The target is a DUF6916 domain-containing protein from a Saprospiraceae bacterium: MNIATFQELVGQEFKVTFSEEHEYMLTLAKVLEGNPIPELELEPYTLEFIGDVDSPVYSQGSFVVNHEKLGDMTLFLIPRQPDKNGIYYDCIVS

The starting binder is a nanobody: QVQLQESGGGLVQPGGSLRLSCAASGTGAALLIVGWYRQAPGKERELVASILPDGRTKYAESVEGRFTISRDNVKNTLYLQMNSLKPEDTAMYYCRDFIADSWGQGTQVTVSS

The two are predicted to dock like this:
């Protein structure tokens, strides 16, 4: 999937299904270009999602993520230390 | 702050097998874009195998068909199954996290009669 596709969706909410009974809306806050990896012919980028500070923090894993324009995707989300603004998850796309 | 620890190396006869492990710990230890390198005495470090977040793998021609890279994201561990080992596979093997730009300390594999 092209980085520009996600850049157009910054600020929008994505529905993440952490488990059958635990769906949360996370906001796509940033799309960050990563360093190229020439050995692998990759130009990875990172999606930063932010959830409500009062939500539980889920361990890293692959989850179904939905957006109205993109449909269902399986993304590997990595939690970061929360702060006063929320709970962060990173997804690296390559 | 990602720490990588290899294990599973050792001395093995030609035709034998070994399974290397690389355990990741620390902040950001996710093993998403990762690989195995090796360095034989007097040679440059070379990429042996890599695995991507979606599970796609790549192998050096010299090991394709004999080595299998895999990952367990629950255990945060990267593996290299090495079958049909040859003397030219003798090297120090390192795991690398390309996102964290981190390397393990290496584990020695020696294939000798």
């Amino acid at each position: 999937m092209n980085i520009a596709t996600f850049q157009e969706l910054v600020g929008q909410e994505f529905k993440v299904t952490f488990s059958e009974e635990h769906e949360y809306m996370l906001t796509l806050a940033k799309v960050l270009e990563g360093n190229p990896i020439p050995e692998l012919e990759l130009e990875p980028y990172t999606l930063e999602f932010i959830g409500d500070v009062d939500s539980p923090v889920y361990s890293q894993g692959s989850f179904v993520v939905n957006h109205e324009k993109l449909g269902d995707m399986t993304l590997f989300l990595i939690p970061r230390q929360p702060d006063k603004n929320g709970i962060y998850y990173d997804c690296i796309v390559s | 702050q990602v720490q990588l620890q290899e294990s599973g190396g050792g001395l093995v006869q030609p035709g034998g097998s070994l399974r290397l492990s690389c355990a990741a710990s620390g902040t950001g230890a996710a093993l998403l874009i990762v690989g195995w390198y090796r360095q034989a005495p007097g040679k440059e470090r070379e990429l042996v195998a890599s695995i991507l977040p979606d599970g796609r793998t790549k192998y050096a021609e010299s090991v394709e068909g004999r080595f299998t890279i895999s990952r367990d994201n629950v255990k945060n561990t990267l593996y290299l199954q090495m079958n049909s080992l040859k003397p030219e596979d003798t090297a120090m093997y390192y795991c690398r996290d390309f996102i964290a730009d981190s390397w393990g300390q290496g584990t020695q594999v020696t294939v000798s009669s």

The target's site includes a helix and loop stretch (I37, E39, L40, E41, L42, P44) and a hydrophobic strand surface (F76, I78, I92, V93), along with loop residues Q60 and S94. Numbering is sequential along each chain, with no antibody scheme. All structures and binding effects here come from computation, not laboratory measurement. Each step applies swaps to the working design, the best binder so far.

Binder S50 in CDR2 rests against target L40, while K58 grazes L40 and E41. How do S50P and K58S affect complex formation? It is predicted to be unaffected, so neither swap is kept. Proline still meets L40, S58 has no lasting contact, and binder N73 gains a backbone hydrogen bond to target Q60. The lysine's light touch seems dispensable here.

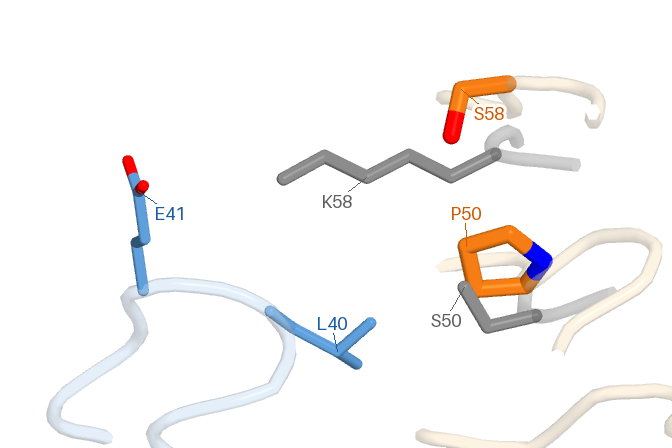
S50P and K58S near target L40 and E41, with old side chains gray, new ones orange and target residues blue. Dashes in these pictures mark polar contacts in a single prediction; only those that persist from model to model count as bonds in the text.

Binder R96 in CDR3 forms a salt bridge with target E39. Does R96K damage the interface? No, predicted binding holds, and the working design stands. Lysine keeps the positive charge and the bridge, which probably explains the tie, while binder F98 picks up contact with E39.

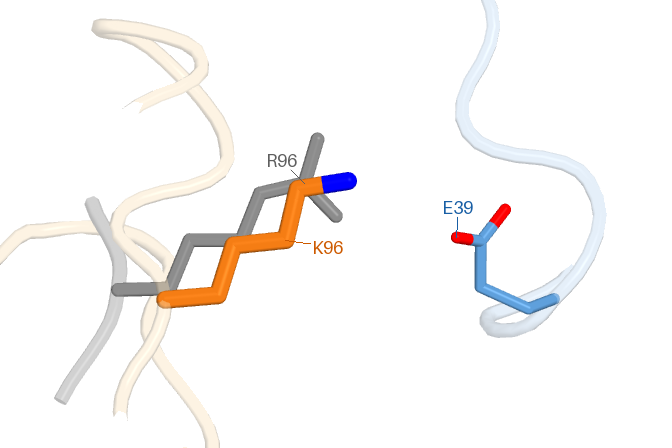
R96K beside target E39.

Near that bridge, binder F98 lies against target I37 and L40. Are R96G and F98V together positive, negative or null for affinity? Strongly negative, by prediction, and both are dropped. No reliable bound arrangement emerges. Losing both a charge and a broad ring may strip CDR3 of its grip, but their shares cannot be separated.

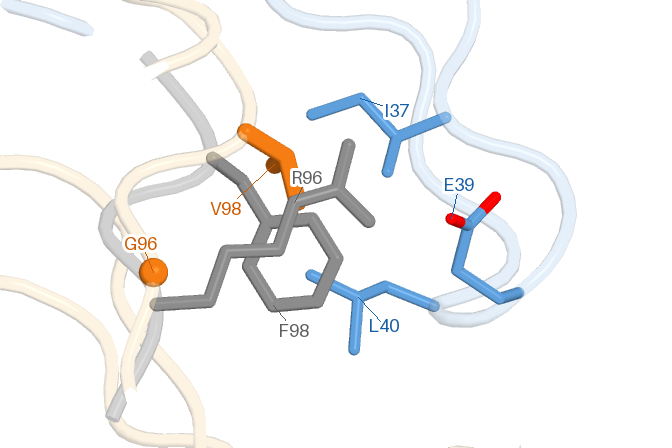
F98V and R96G with target I37, E39 and L40.

Binder P53 in CDR2 just brushes target S94. Does P53T reduce affinity? No, it raises predicted affinity and joins the working design. Threonine touches target I92 and S94 only lightly, so the contacts hardly explain the gain. Relief from proline's backbone constraint is one possibility.

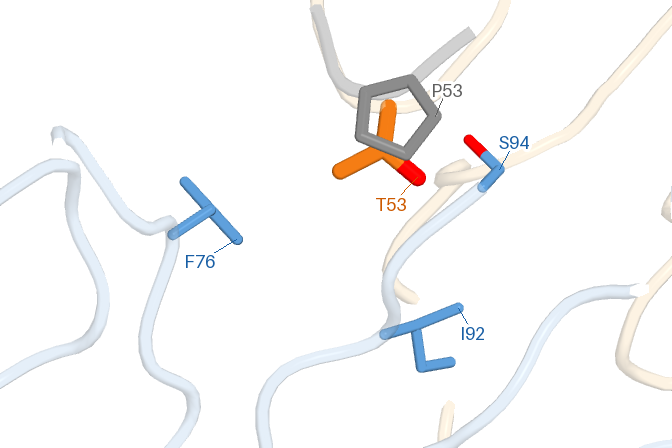
P53T with target F76, I92 and S94.

Binder T53 skims target I92 and S94, and F98 now covers target I37, E39 and L40. What do T53L and F98T do to binding? They weaken it sharply in the prediction and are discarded. The complex is too uncertain to read. A small, polar threonine plausibly cannot replace the ring, though leucine may also contribute.

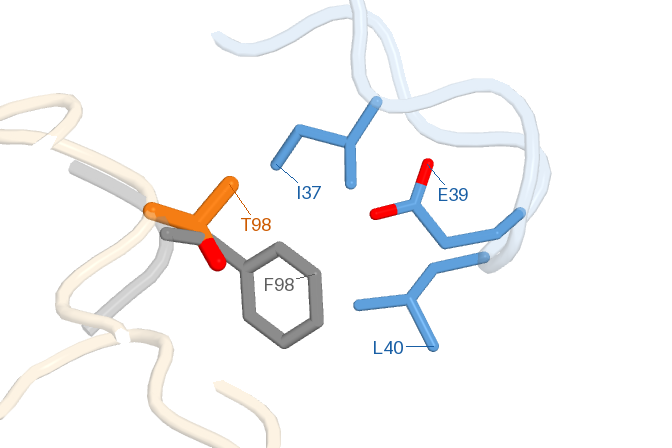
F98T with target I37, E39 and L40.

Binder I33 in CDR1 nestles against target I37, L42 and P44, sharing I37 with binder F98. How does binding shift with I33M and F98Q? Computed binding shifts downward, so neither stays. Methionine loses P44 and glutamine holds only I37. The binder's framework adds contacts, Y37 with target E39 and L47 with E39 and L40, but these apparently cannot compensate.

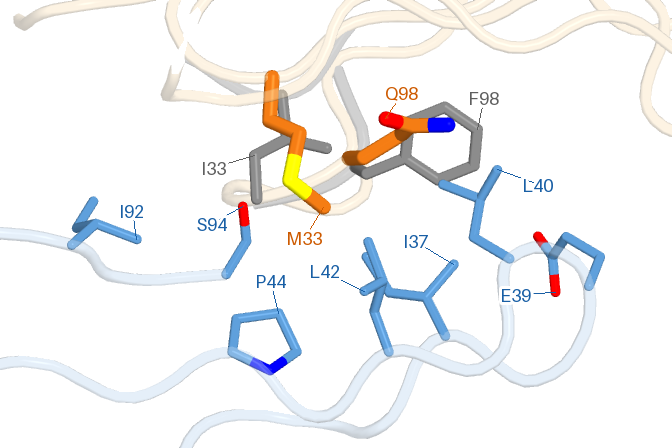
I33M and F98Q with target I37, E39, L40, L42 and P44.

Binder I99 in CDR3 leans on target I92. What is the outlook for complex formation with I99P? It is predicted to be disfavoured, and isoleucine remains. Proline still reaches I92, but binder I33 loses target L42, suggesting that a constrained CDR3 backbone disturbs the fit elsewhere.

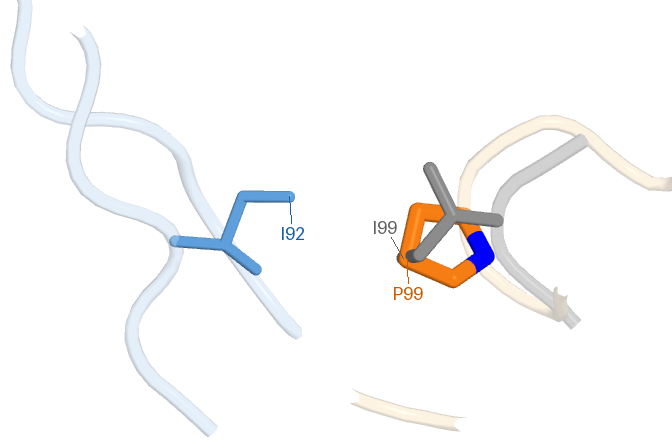
I99P beside target I92.

Binder S50 now only grazes target L40, which F98 contacts along with I37 and E39. Do S50R and F98V harm the interface? Yes, predicted binding suffers badly, and both are rejected. No dependable complex is found. Valine at 98 has now accompanied a collapse with different partners, which points toward the missing ring without clearing arginine.

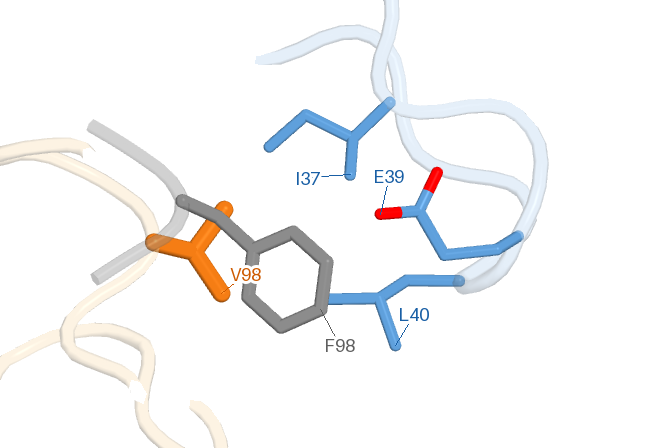
F98V with target I37, E39 and L40.

Binder L32 in CDR1 sits on target F76 and I92, while F98 sits on I37, E39 and L40. How would you rate L32M with F98L for affinity? Negative, as modelled, so the working design is unchanged. Methionine adds target I78, but leucine retains only I37. Hydrophobic character alone seems insufficient at 98, although this pair does not isolate it.

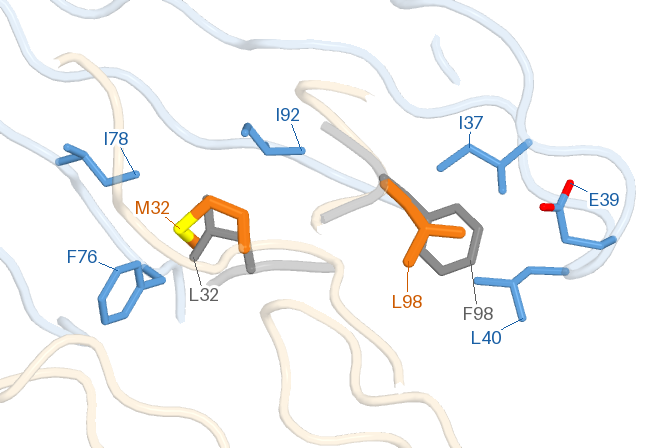
L32M and F98L with target I37, E39, L40, F76, I78 and I92.

With binder L32 still on target F76 and I92, does L32F lower affinity? No, expected affinity stays about level, and leucine is retained. The ring adds target I78, and binder N73 gains a backbone hydrogen bond to target Q60. Leucine may already supply most of the useful packing at this position.

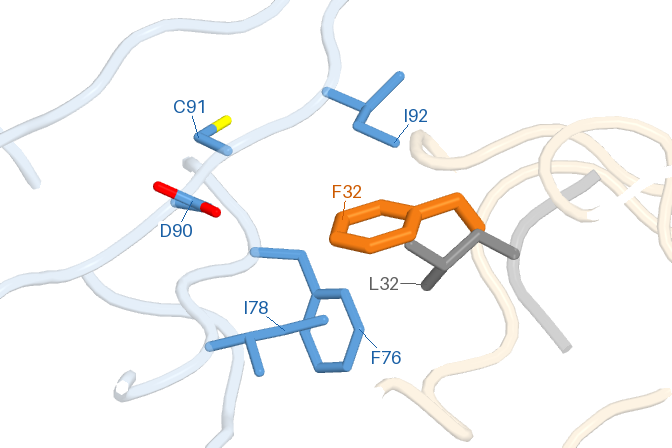
L32F with target F76, I78, D90, C91 and I92.

Binder R96 still pairs with target E39. What does R96H do to binding? Nothing notable is predicted, and arginine stays. Histidine makes no persistent target contact, so the salt bridge appears to be worth little, perhaps because pairing the charges scarcely repays pulling them from water.

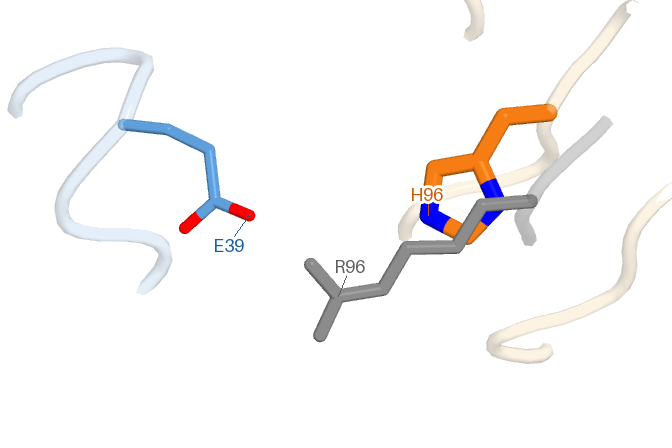
R96H beside target E39.

Binder T53 lightly touches target I92 and S94, and R96 bridges to target E39. Which way, if any, does binding move with T53P and R96L? Downward, by prediction, and both are set aside. Proline brushes only S94, and leucine finds no stable partner. Since the bridge seems expendable, undoing the earlier gain at 53 is the likelier cause.

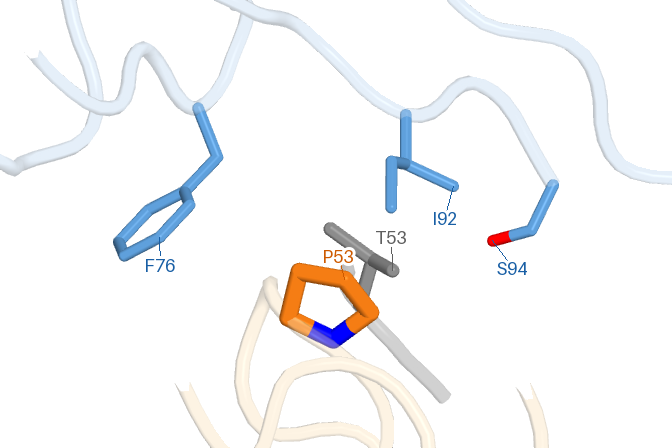
T53P with target F76, I92 and S94.

Binder R96 and F98 both meet target E39, and the ring also meets I37 and L40. How does complex formation fare with R96K and F98I? It is predicted to be heavily disfavoured, and neither is kept. There is no trustworthy placement to inspect. Lysine alone is tolerated, so suspicion falls on isoleucine, which, like valine and threonine, branches near the backbone and lacks a flat face.

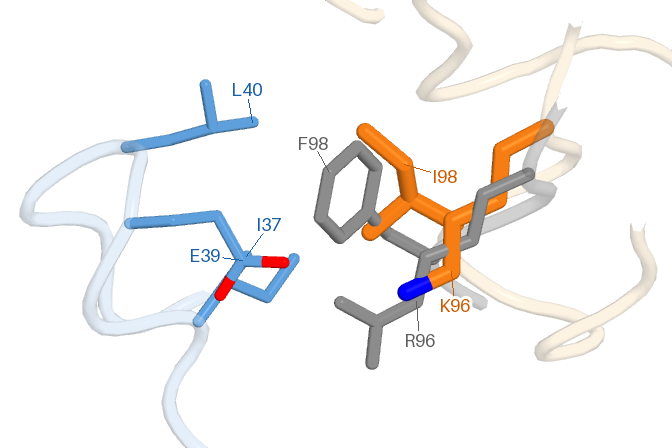
F98I and R96K with target I37, E39 and L40.

Binder L52 in CDR2 contacts target L42, and I99 contacts target I92. Do L52V and I99L damage the interface? No, they are expected to benefit binding, and both enter the working design. Each keeps its partner, while binder T53 now settles against I92 and forms hydrogen bonds with target S94 that involve each residue's backbone. The reshaped side chains may let CDR2 seat more closely, though neither swap can claim sole credit.

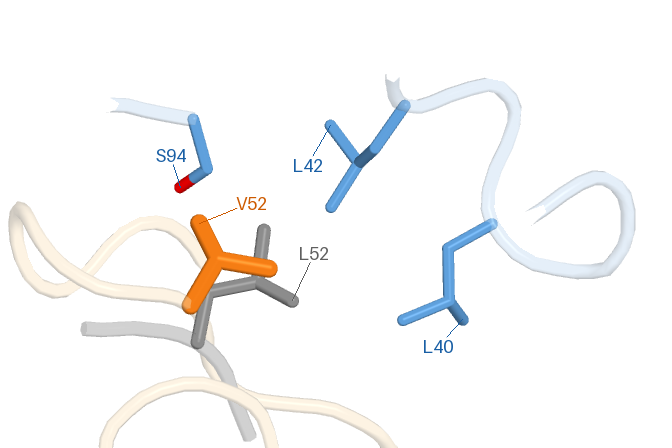
L52V with target L40, L42 and S94.

Binder L32 touches target F76 and I92, and I33 spans target I37, L42, P44 and S94. Are L32Y and I33A positive, negative or null for affinity? Negative, as computed, so both are dropped. Tyrosine trades F76 for P44 and a hydrogen bond to S94, while alanine scarcely reaches the target. Binder V52 loses L42, and T53 loses I92 and a backbone hydrogen bond. Fresh contacts from binder A30, T53 and R56 apparently cannot offset the disrupted packing.

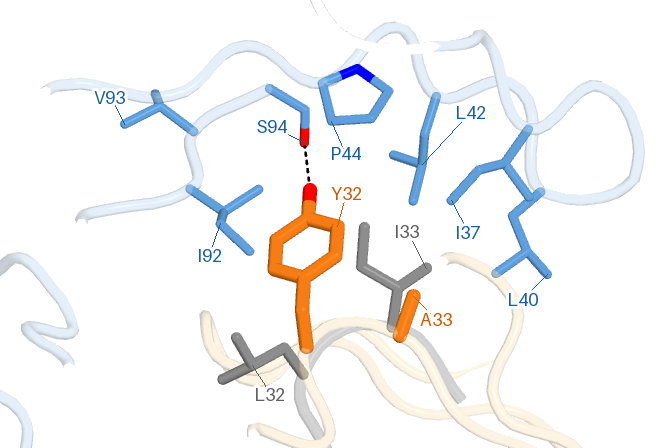
L32Y and I33A with target I37, L42, P44, I92 and S94.

Binder G55 in CDR2 has no regular target partner, and F98 currently rests on target I37 and L40. What do G55D and F98W do to binding? They strengthen predicted binding, and both are carried forward. Tryptophan covers I37, E39 and L40 and hydrogen-bonds to E39, while binder R96 loses its bridge. Aspartate stays out of steady contact, so the larger ring with its NH donor is the likelier, though unproven, source of the gain.

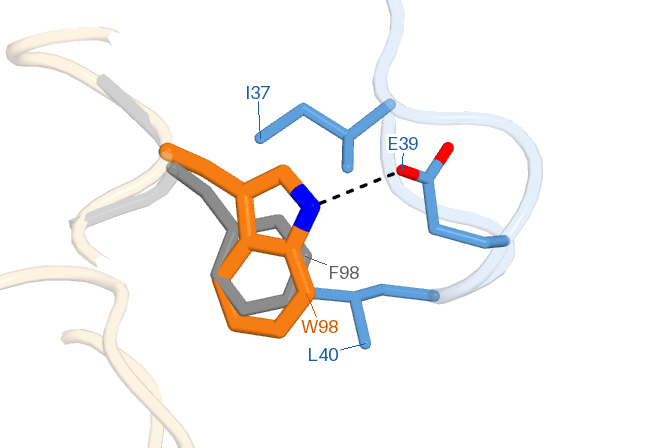
F98W with target I37, E39 and L40.

Binder S50 skims target L40, while T53 lies against target I92 and S94 and hydrogen-bonds to the latter. How does binding shift with S50Y and T53Y? Steeply downward in the model, and neither survives. Y50 presses on L40, and Y53 trades I92 for target V93, keeping only part of the bonding to S94. Binder V52 loses target L42, K58 its salt bridge to target E41, and W98 its packing on target E39. The added bulk may lever the binder out of position.

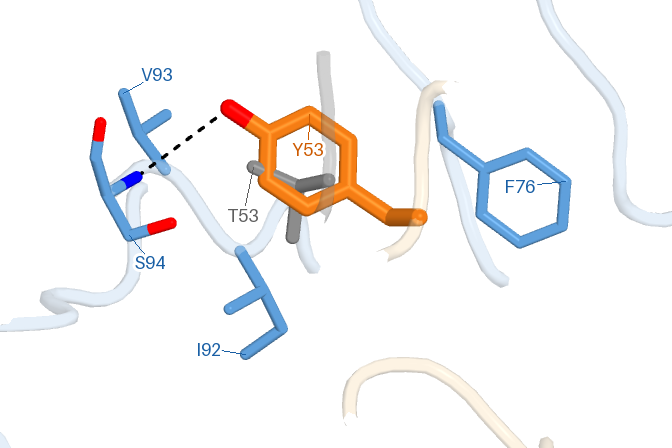
T53Y with target F76, I92, V93 and S94.

Binder A30 in CDR1 hardly reaches target Q60, and T53 still engages target I92 and S94. What do you expect of complex formation with A30Y and T53E? It is predicted to be favoured, and both are kept. Tyrosine spreads over target Q60, F76 and I78. Glutamate lies against target V93 and S94, hydrogen-bonding to the serine's backbone and side chain, and binder R56 also gains a bond to S94. These gains presumably outweigh binder I33 and V52 leaving target L42 and K58 losing target E41, but neither swap is tested alone.

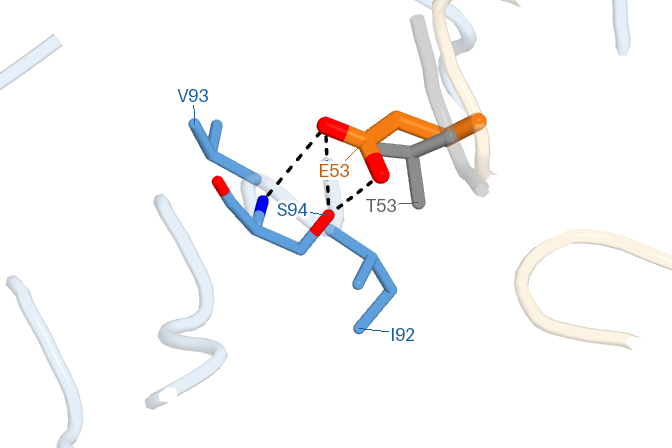
T53E with target I92, V93 and S94.

The best design overall carries A30Y, L52V, P53E, G55D, F98W and I99L, and is predicted to bind far better than the start: QVQLQESGGGLVQPGGSLRLSCAASGTGAYLLIVGWYRQAPGKERELVASIVEDDRTKYAESVEGRFTISRDNVKNTLYLQMNSLKPEDTAMYYCRDWLADSWGQGTQVTVSS

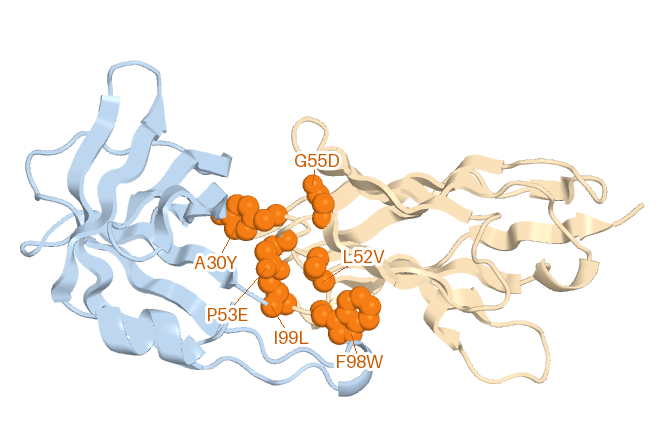
The final complex, with the target pale blue, the binder pale orange and side chains that differ from the start as orange spheres.

The predictions favour a binder that covers both hydrophobic patches of this target. Binder position 98 appears to need a large aromatic against target I37 and L40, ideally tryptophan, which can also hydrogen-bond to E39. On the target's strands, the favoured design places tyrosine at 30 over F76 and I78, and leucines at 32 and 99 against I92. It keeps isoleucine at 33 against target I37 and P44, and uses a polar side chain at 53, glutamate or earlier threonine, to bond with target S94, aided by binder R56. The salt bridge from 96 looks optional.

The predictions argue against nonaromatic residues at 98 and proline at 53 or 99. They also disfavour tyrosines at 50 and 53 together, and tyrosine at 32 paired with alanine at 33.